Engineer: The target is the bacterial UPF0102 protein BWY06_02922, and our nanobody's site spans helices, strands and loops.

Target: MKRGRLGEELAAGHLMRAGWTLCARNWRAGRAGEIDIIAWDGDILVFVEVKTASTTRYGHPVTWVDARKQAQLAKLAELFVAQEDPVFSAMRFDVITIDAEKKPPAITHLVDAFRPDAAGRAG

Starting nanobody: QVQLQESGGGLEQPGGSLRLSCATSGVISRLKQIGWYRQAPGKQRELVATFTEGDKIVYADFVEGRFTISRDNAKNTVYLQMNGLRPEDTAVYYCHAVLDRGRRFPPEHYWGQGTQVTVSS

Here is the predicted structure of the unmutated complex.
Amino acid sequence: MKRGRLGEELAAGHLMRAGWTLCARNWRAGRAGEIDIIAWDGDILVFVEVKTASTTRYGHPVTWVDARKQAQLAKLAELFVAQEDPVFSAMRFDVITIDAEKKPPAITHLVDAFRPDAAGRAG
Amino acid sequence: QVQLQESGGGLEQPGGSLRLSCATSGVISRLKQIGWYRQAPGKQRELVATFTEGDKIVYADFVEGRFTISRDNAKNTVYLQMNGLRPEDTAVYYCHAVLDRGRRFPPEHYWGQGTQVTVSS
Repeated sequence: MKRGRLGEELAAGHLMRAGWTLCARNWRAGRAGEIDIIAWDGDILVFVEVKTASTTRYGHPVTWVDARKQAQLAKLAELFVAQEDPVFSAMRFDVITIDAEKKPPAITHLVDAFRPDAAGRAG
Repeated sequence: QVQLQESGGGLEQPGGSLRLSCATSGVISRLKQIGWYRQAPGKQRELVATFTEGDKIVYADFVEGRFTISRDNAKNTVYLQMNGLRPEDTAVYYCHAVLDRGRRFPPEHYWGQGTQVTVSS
């Protein structure tokens, strides 16, 4: 199993054990890019970026999602909403970092990792 | 709407076994998830085991290989075989189903009434 695919499976399992329900995986909007996981935390619609780290630095997973990536994810979320017209109470962006070098693999889940400020949805 | 009826709970000694059953009113192969949660007094409800999309199974870490989820699609019944029971497994066990409503709506969650499992100390 490729490293990226293993990381996404571990992230998916983590979310389901937390009681979340997966909505979509590897959701693509043409050339705009791809969202790794879209999931429901109750009626909160959550867009999840999954990162596999070869070297786990100290604990700021947000440093792996720079402003350009944040803007991309915000745009993809906007496209998802336009396409699927979902009904949600809130929308959130999370990051899950997988350190696959550890046994068992270490999972870090950063809830509400960033608030994008693009297109009127940014903080 | 999905109706869920649990059975098979009871009192057991440490190291003992129980088998829980959950009869469903719907076709379980069409559900997004069907499985088991538990809630001990004063604690939050937590996942035990569930079938997910593609017939994959997710177990909670505390199960440690002691419990096995299975199902009989023809009888619309899901089971939890519990071996190696410990006092900390004492809880109400709930059957849980998730009905997918596409990407527009949050999925619907259905719960049974629960069945008590008590493991003596």

Analyst: Every structure and binding effect here is computed, not measured. Numbering is sequential along each chain, with no antibody scheme.

Engineer: True or false: changing Lys32 to Tyr in CDR1 and Arg104 to Glu in CDR3 weakens binding.

Analyst: True, predicted binding is far weaker. Lys32 originally touches target Thr21 and hydrogen-bonds to the target's Leu22 backbone, while Arg104 forms a salt bridge with target Asp85. The variant has no reliable placement. Glutamate may repel Asp85, but either change could be responsible.

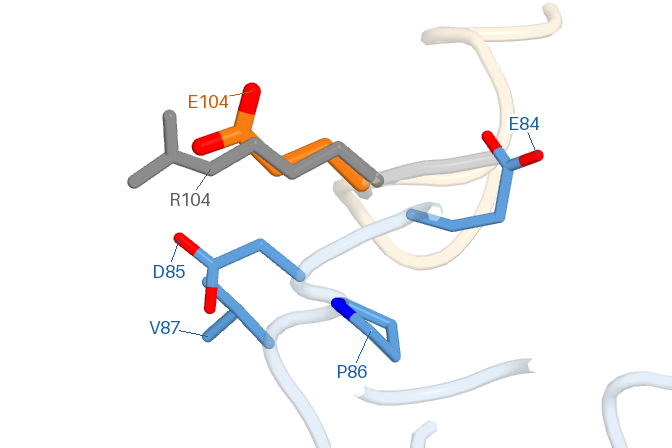
Arg104 to Glu, old side chain gray and new orange, with target Asp85 and Val87 in blue. Throughout, dashed lines are the polar contacts of just the one model drawn; the text counts only contacts that most of the models share.

Engineer: Can Arg103 to His, in CDR3, out-bind the baseline?

Analyst: No, it is predicted to fall short. Histidine still lies against target Cys23, Phe80 and Glu84, trading the Glu84 salt bridge for a hydrogen bond to the Cys23 backbone. These contacts alone don't establish the cause.

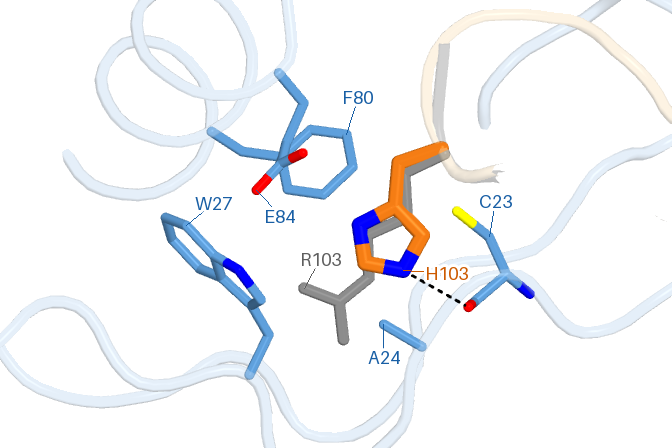
Arg103 to His, with target Cys23, Phe80 and Glu84.

Engineer: Should Pro107 to Leu, also in CDR3, go into affinity maturation?

Analyst: No, it severely undermines modelled binding. Proline rests against target Thr21 and Trp40. Leucine yields no dependable complex, perhaps because it needs more room.

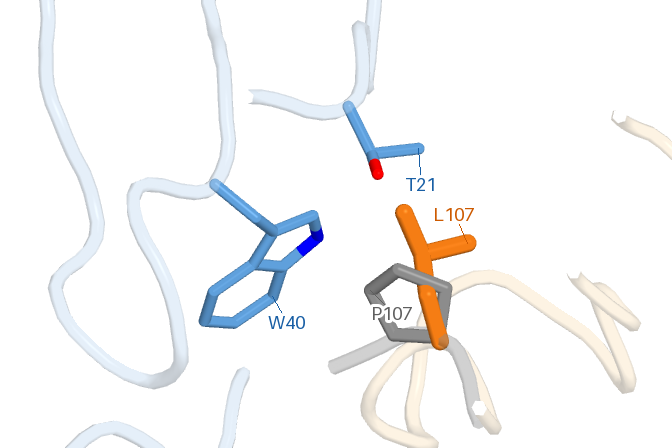
Pro107 to Leu, overlaid on the baseline pose, with target Thr21 and Trp40.

Engineer: Any binding benefit from Pro107 to Gly?

Analyst: Yes, a predicted benefit, and this becomes the baseline. Proline's packing gives way to a backbone hydrogen bond with target Thr21. Binder Val98 and His109 now touch that threonine in place of Lys32, and binder Pro106 leaves target Asp43. Glycine has the backbone NH that proline lacks and may let the loop settle closer.

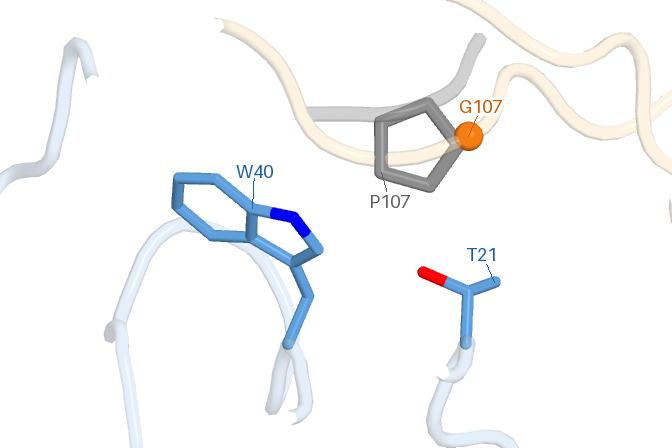
Pro107 to Gly, with target Thr21 and Trp40.

Engineer: True or false: with Lys32 to Trp and CDR3's Val98 to Gln, the nanobody no longer binds as well.

Analyst: True, by a wide predicted margin. The baseline has Lys32 bonding to target Leu22 and Val98 touching target Thr21, whereas this design finds no convincing fit. Either larger residue might crowd that strand.

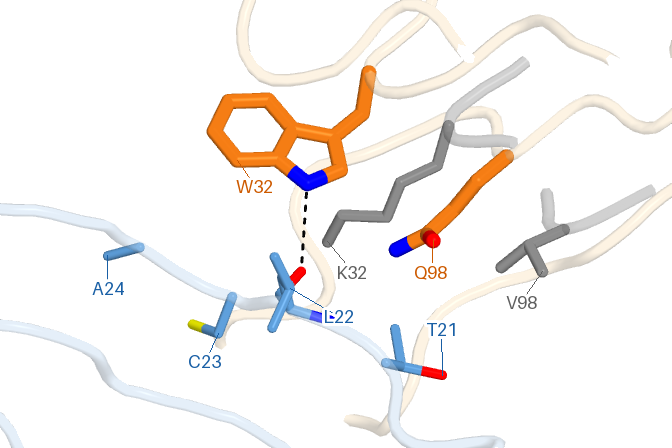
Lys32 to Trp and Val98 to Gln, with target Thr21 and Leu22.

Engineer: Is the Val98 to Arg design going to bind worse?

Analyst: Yes, far worse in the prediction. Arginine still touches target Thr21, but binder Gly107 and His109 lose their contacts with it, and Lys32 loses its bond to target Leu22. The long, charged side chain probably displaces its neighbours.

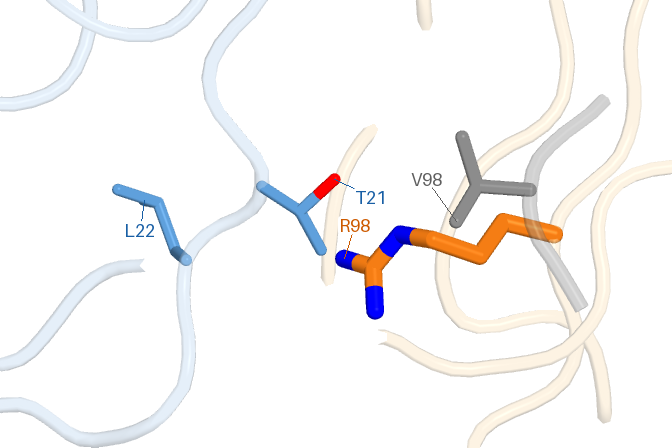
Val98 to Arg, with target Thr21 and Leu22.

Engineer: True or false: the design with Phe105 to Trp, in CDR3, binds less tightly than the baseline.

Analyst: True, as modelled. Both rings contact target Val87, but this residue's backbone hydrogen bond to target Trp40 disappears, as does Gly107's to target Thr21. The larger ring may fit less comfortably.

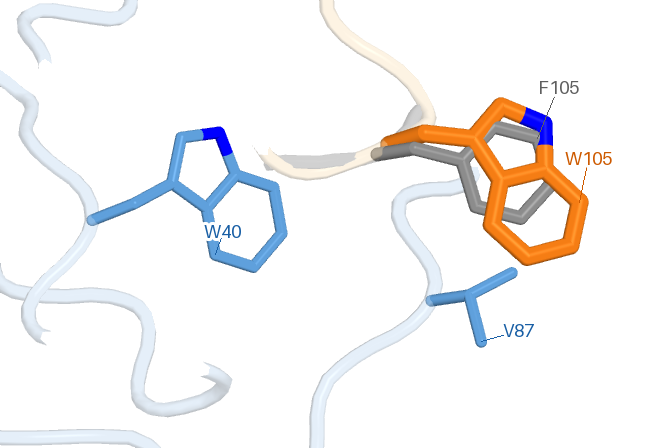
Phe105 to Trp, with target Trp40 and Val87.

Engineer: Can Thr52 to Asp, in CDR2, out-bind the baseline?

Analyst: No, the prediction is a tie, so threonine stays. Aspartate keeps the contact with target Met16 and adds a salt bridge to target Arg25. The cost of stripping water from those charges may cancel the gain.

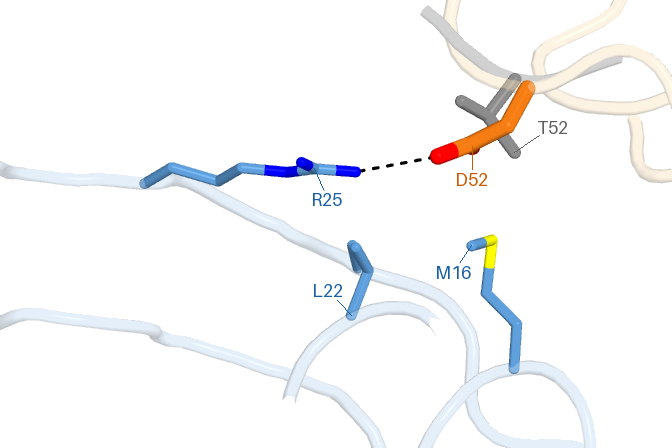
Thr52 to Asp, with target Met16 and Arg25.

Engineer: Should Val58 to His, also in CDR2, go into affinity maturation?

Analyst: Yes, it boosts predicted binding and joins Gly107 in the baseline. Valine sits against target Gly13, while histidine reaches target Met16. Its flat ring may cover this helix face better.

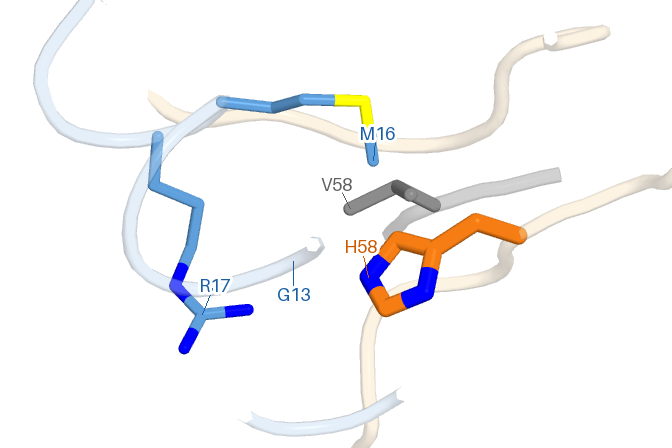
Val58 to His, with target Gly13 and Met16.

Engineer: Any benefit from Arg104 to Gly?

Analyst: None, it's a large predicted liability. Arginine holds target Asp85 through a salt bridge and a hydrogen bond to its backbone, and pairs backbone to backbone with target Val87. Glycine gives no trustworthy pose, plausibly because it removes the side chain and loosens the loop.

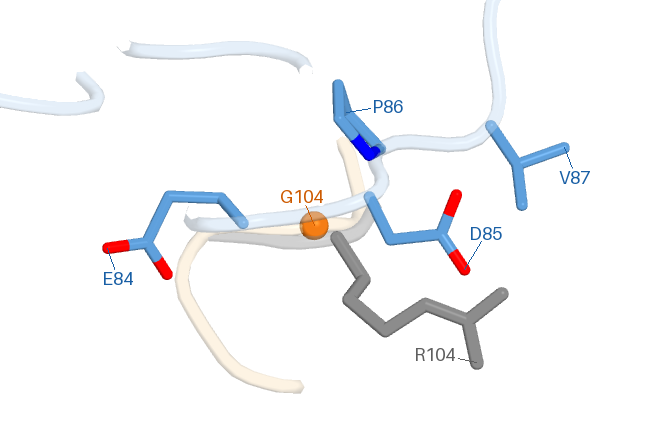
Arg104 to Gly, with target Asp85 and Val87.

Engineer: True or false: with Val98 to Ile and Gly107 to Phe, binding no longer matches the baseline.

Analyst: True, it is expected to be far weaker. Both original residues contact target Thr21, and the variant cannot be placed with confidence. A ring replacing glycine could clash, though the two changes aren't separated.

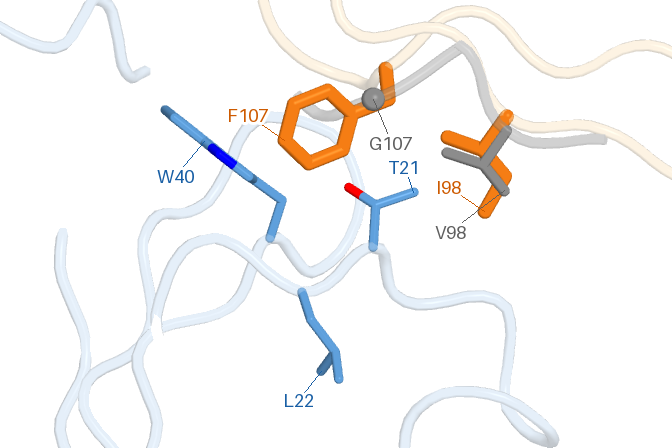
Val98 to Ile and Gly107 to Phe, overlaid on the baseline pose, with target Thr21 and Trp40.

Engineer: With His58 now present, is Phe105 to Trp going to bind worse?

Analyst: Yes, computed binding is far worse. Yet tryptophan keeps the backbone bond to target Trp40 and the contact with target Val87, and packing is added elsewhere. The contacts don't explain this loss.

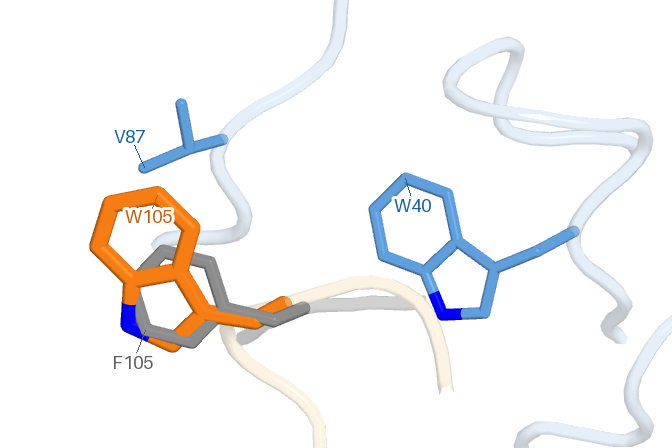
Phe105 to Trp, with target Trp40 and Val87.

Engineer: True or false: the Arg103 to Leu design binds less tightly.

Analyst: False, predicted binding is roughly equal, and arginine stays. Leucine preserves the packing against target Cys23, Phe80 and Glu84 without the salt bridge. That suggests the charge is dispensable, and that an aliphatic chain suits this patch better than histidine's polar ring.

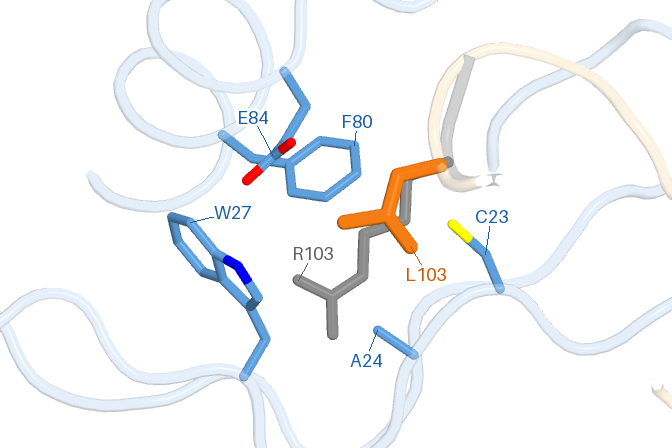
Arg103 to Leu, with target Cys23, Phe80 and Glu84.

Engineer: Can Arg104 to Leu out-bind the baseline?

Analyst: No, it falls far short in the prediction. Leucine keeps the backbone pairing with target Val87 and touches target Glu84 and Pro86, but loses both links to Asp85. Binder Gln33 and His58 also leave target Met16. Hydrophobic contact apparently cannot replace arginine's polar grip.

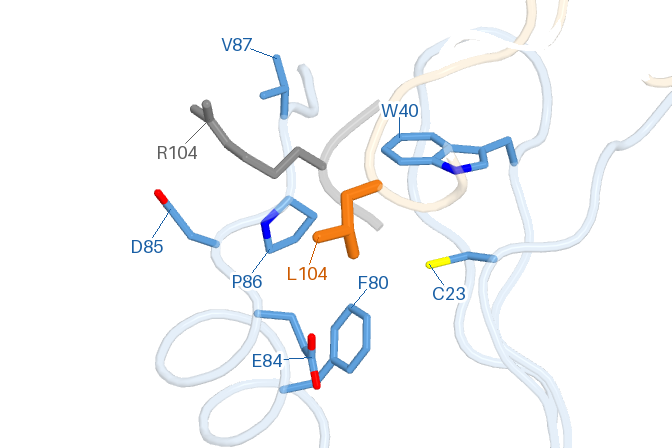
Arg104 to Leu, with target Glu84, Asp85, Pro86 and Val87.

Engineer: Should Val98 to Asn go into affinity maturation?

Analyst: No, it is predicted to weaken binding. Asparagine swaps packing on target Thr21 for a hydrogen bond. Binder His109 shifts its bond from target Gly19 to Thr21, and Gly107 loses its own bond there. A polar group seems to disturb this network.

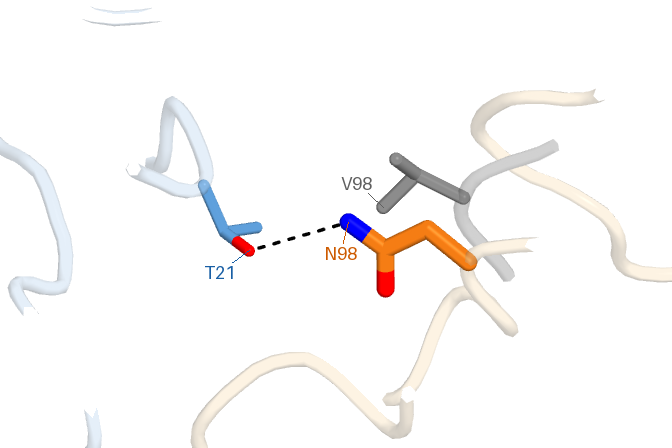
Val98 to Asn, with target Thr21.

Engineer: Any benefit from Arg104 to Phe with Gly107 to Ser?

Analyst: None, modelled binding drops sharply. No credible complex emerges to compare with the baseline's bonds to target Asp85, Val87 and Thr21. Losing arginine could suffice, given the earlier designs, so serine's share is unknown.

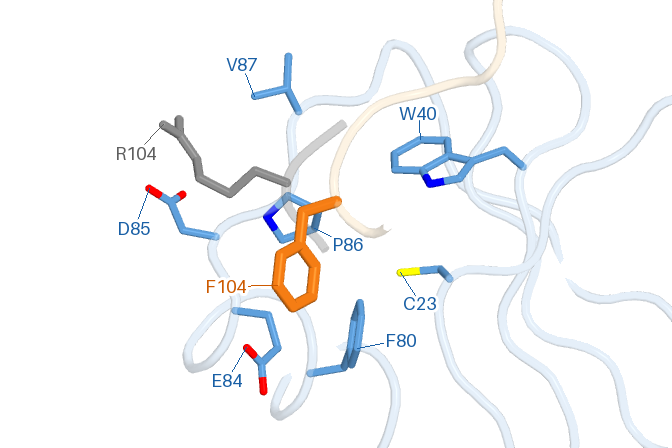
Arg104 to Phe, with target Glu84, Asp85 and Val87.

Engineer: True or false: with Ile34 to Val in CDR1 and Lys56 to Arg in CDR2, the nanobody no longer binds as well.

Analyst: False, it is predicted to bind better, and both changes are kept. Neither residue at 34 makes steady target contact. Arg56 gives up lysine's salt bridge to target Glu9 and lies against target Arg25, still near a like charge. Arginines can stack their flat ends, which might help, but neither change can be credited alone.

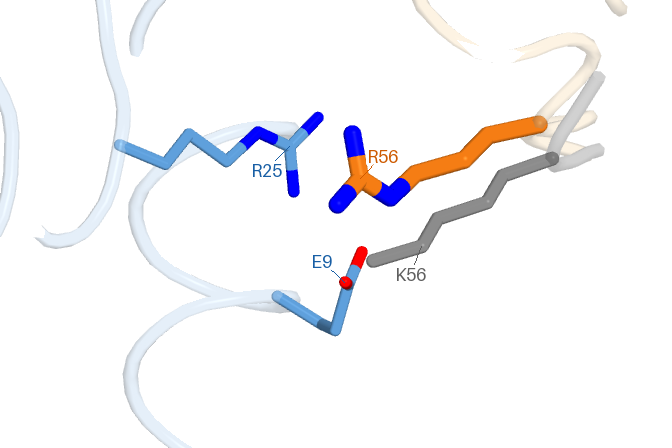
Lys56 to Arg, with target Glu9 and Arg25.

Engineer: Which design comes out best?

Analyst: The one combining Ile34 to Val, Lys56 to Arg, Val58 to His and Pro107 to Gly. Its predicted binding is far better than the starting nanobody's, with a confidently modelled interface.

Final nanobody: QVQLQESGGGLEQPGGSLRLSCATSGVISRLKQVGWYRQAPGKQRELVATFTEGDRIHYADFVEGRFTISRDNAKNTVYLQMNGLRPEDTAVYYCHAVLDRGRRFPGEHYWGQGTQVTVSS

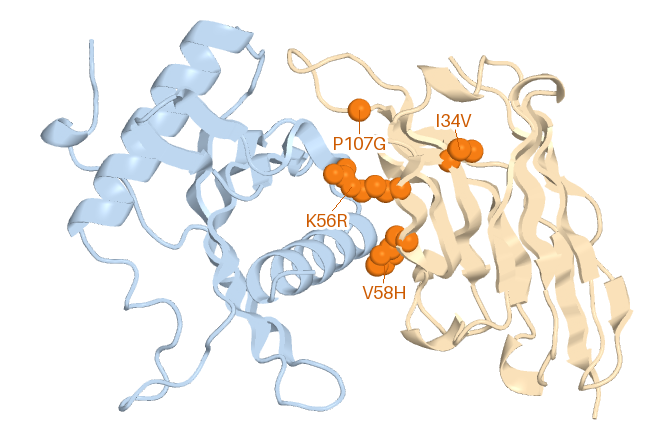
The final complex, target pale blue and binder pale orange, with side chains that differ from the start as orange spheres.

Engineer: So what does this target want from a binder?

Analyst: The predictions favor an interface carried largely by CDR3. Keep Arg104 against target Asp85, Phe105 against target Val87, and compact Val98 and Gly107 beside target Thr21. Binder position 103 accepts arginine or leucine, apparently for their aliphatic packing. In CDR2, they favor His58 over target Gly13 and Met16, while Arg56 is supported only together with CDR1's Val34.

They argue against replacing Arg104, and against histidine at 103, tryptophan at 105, bulk at 107, and long or polar side chains at 98. An added salt bridge, as with Asp52, need not improve predicted binding.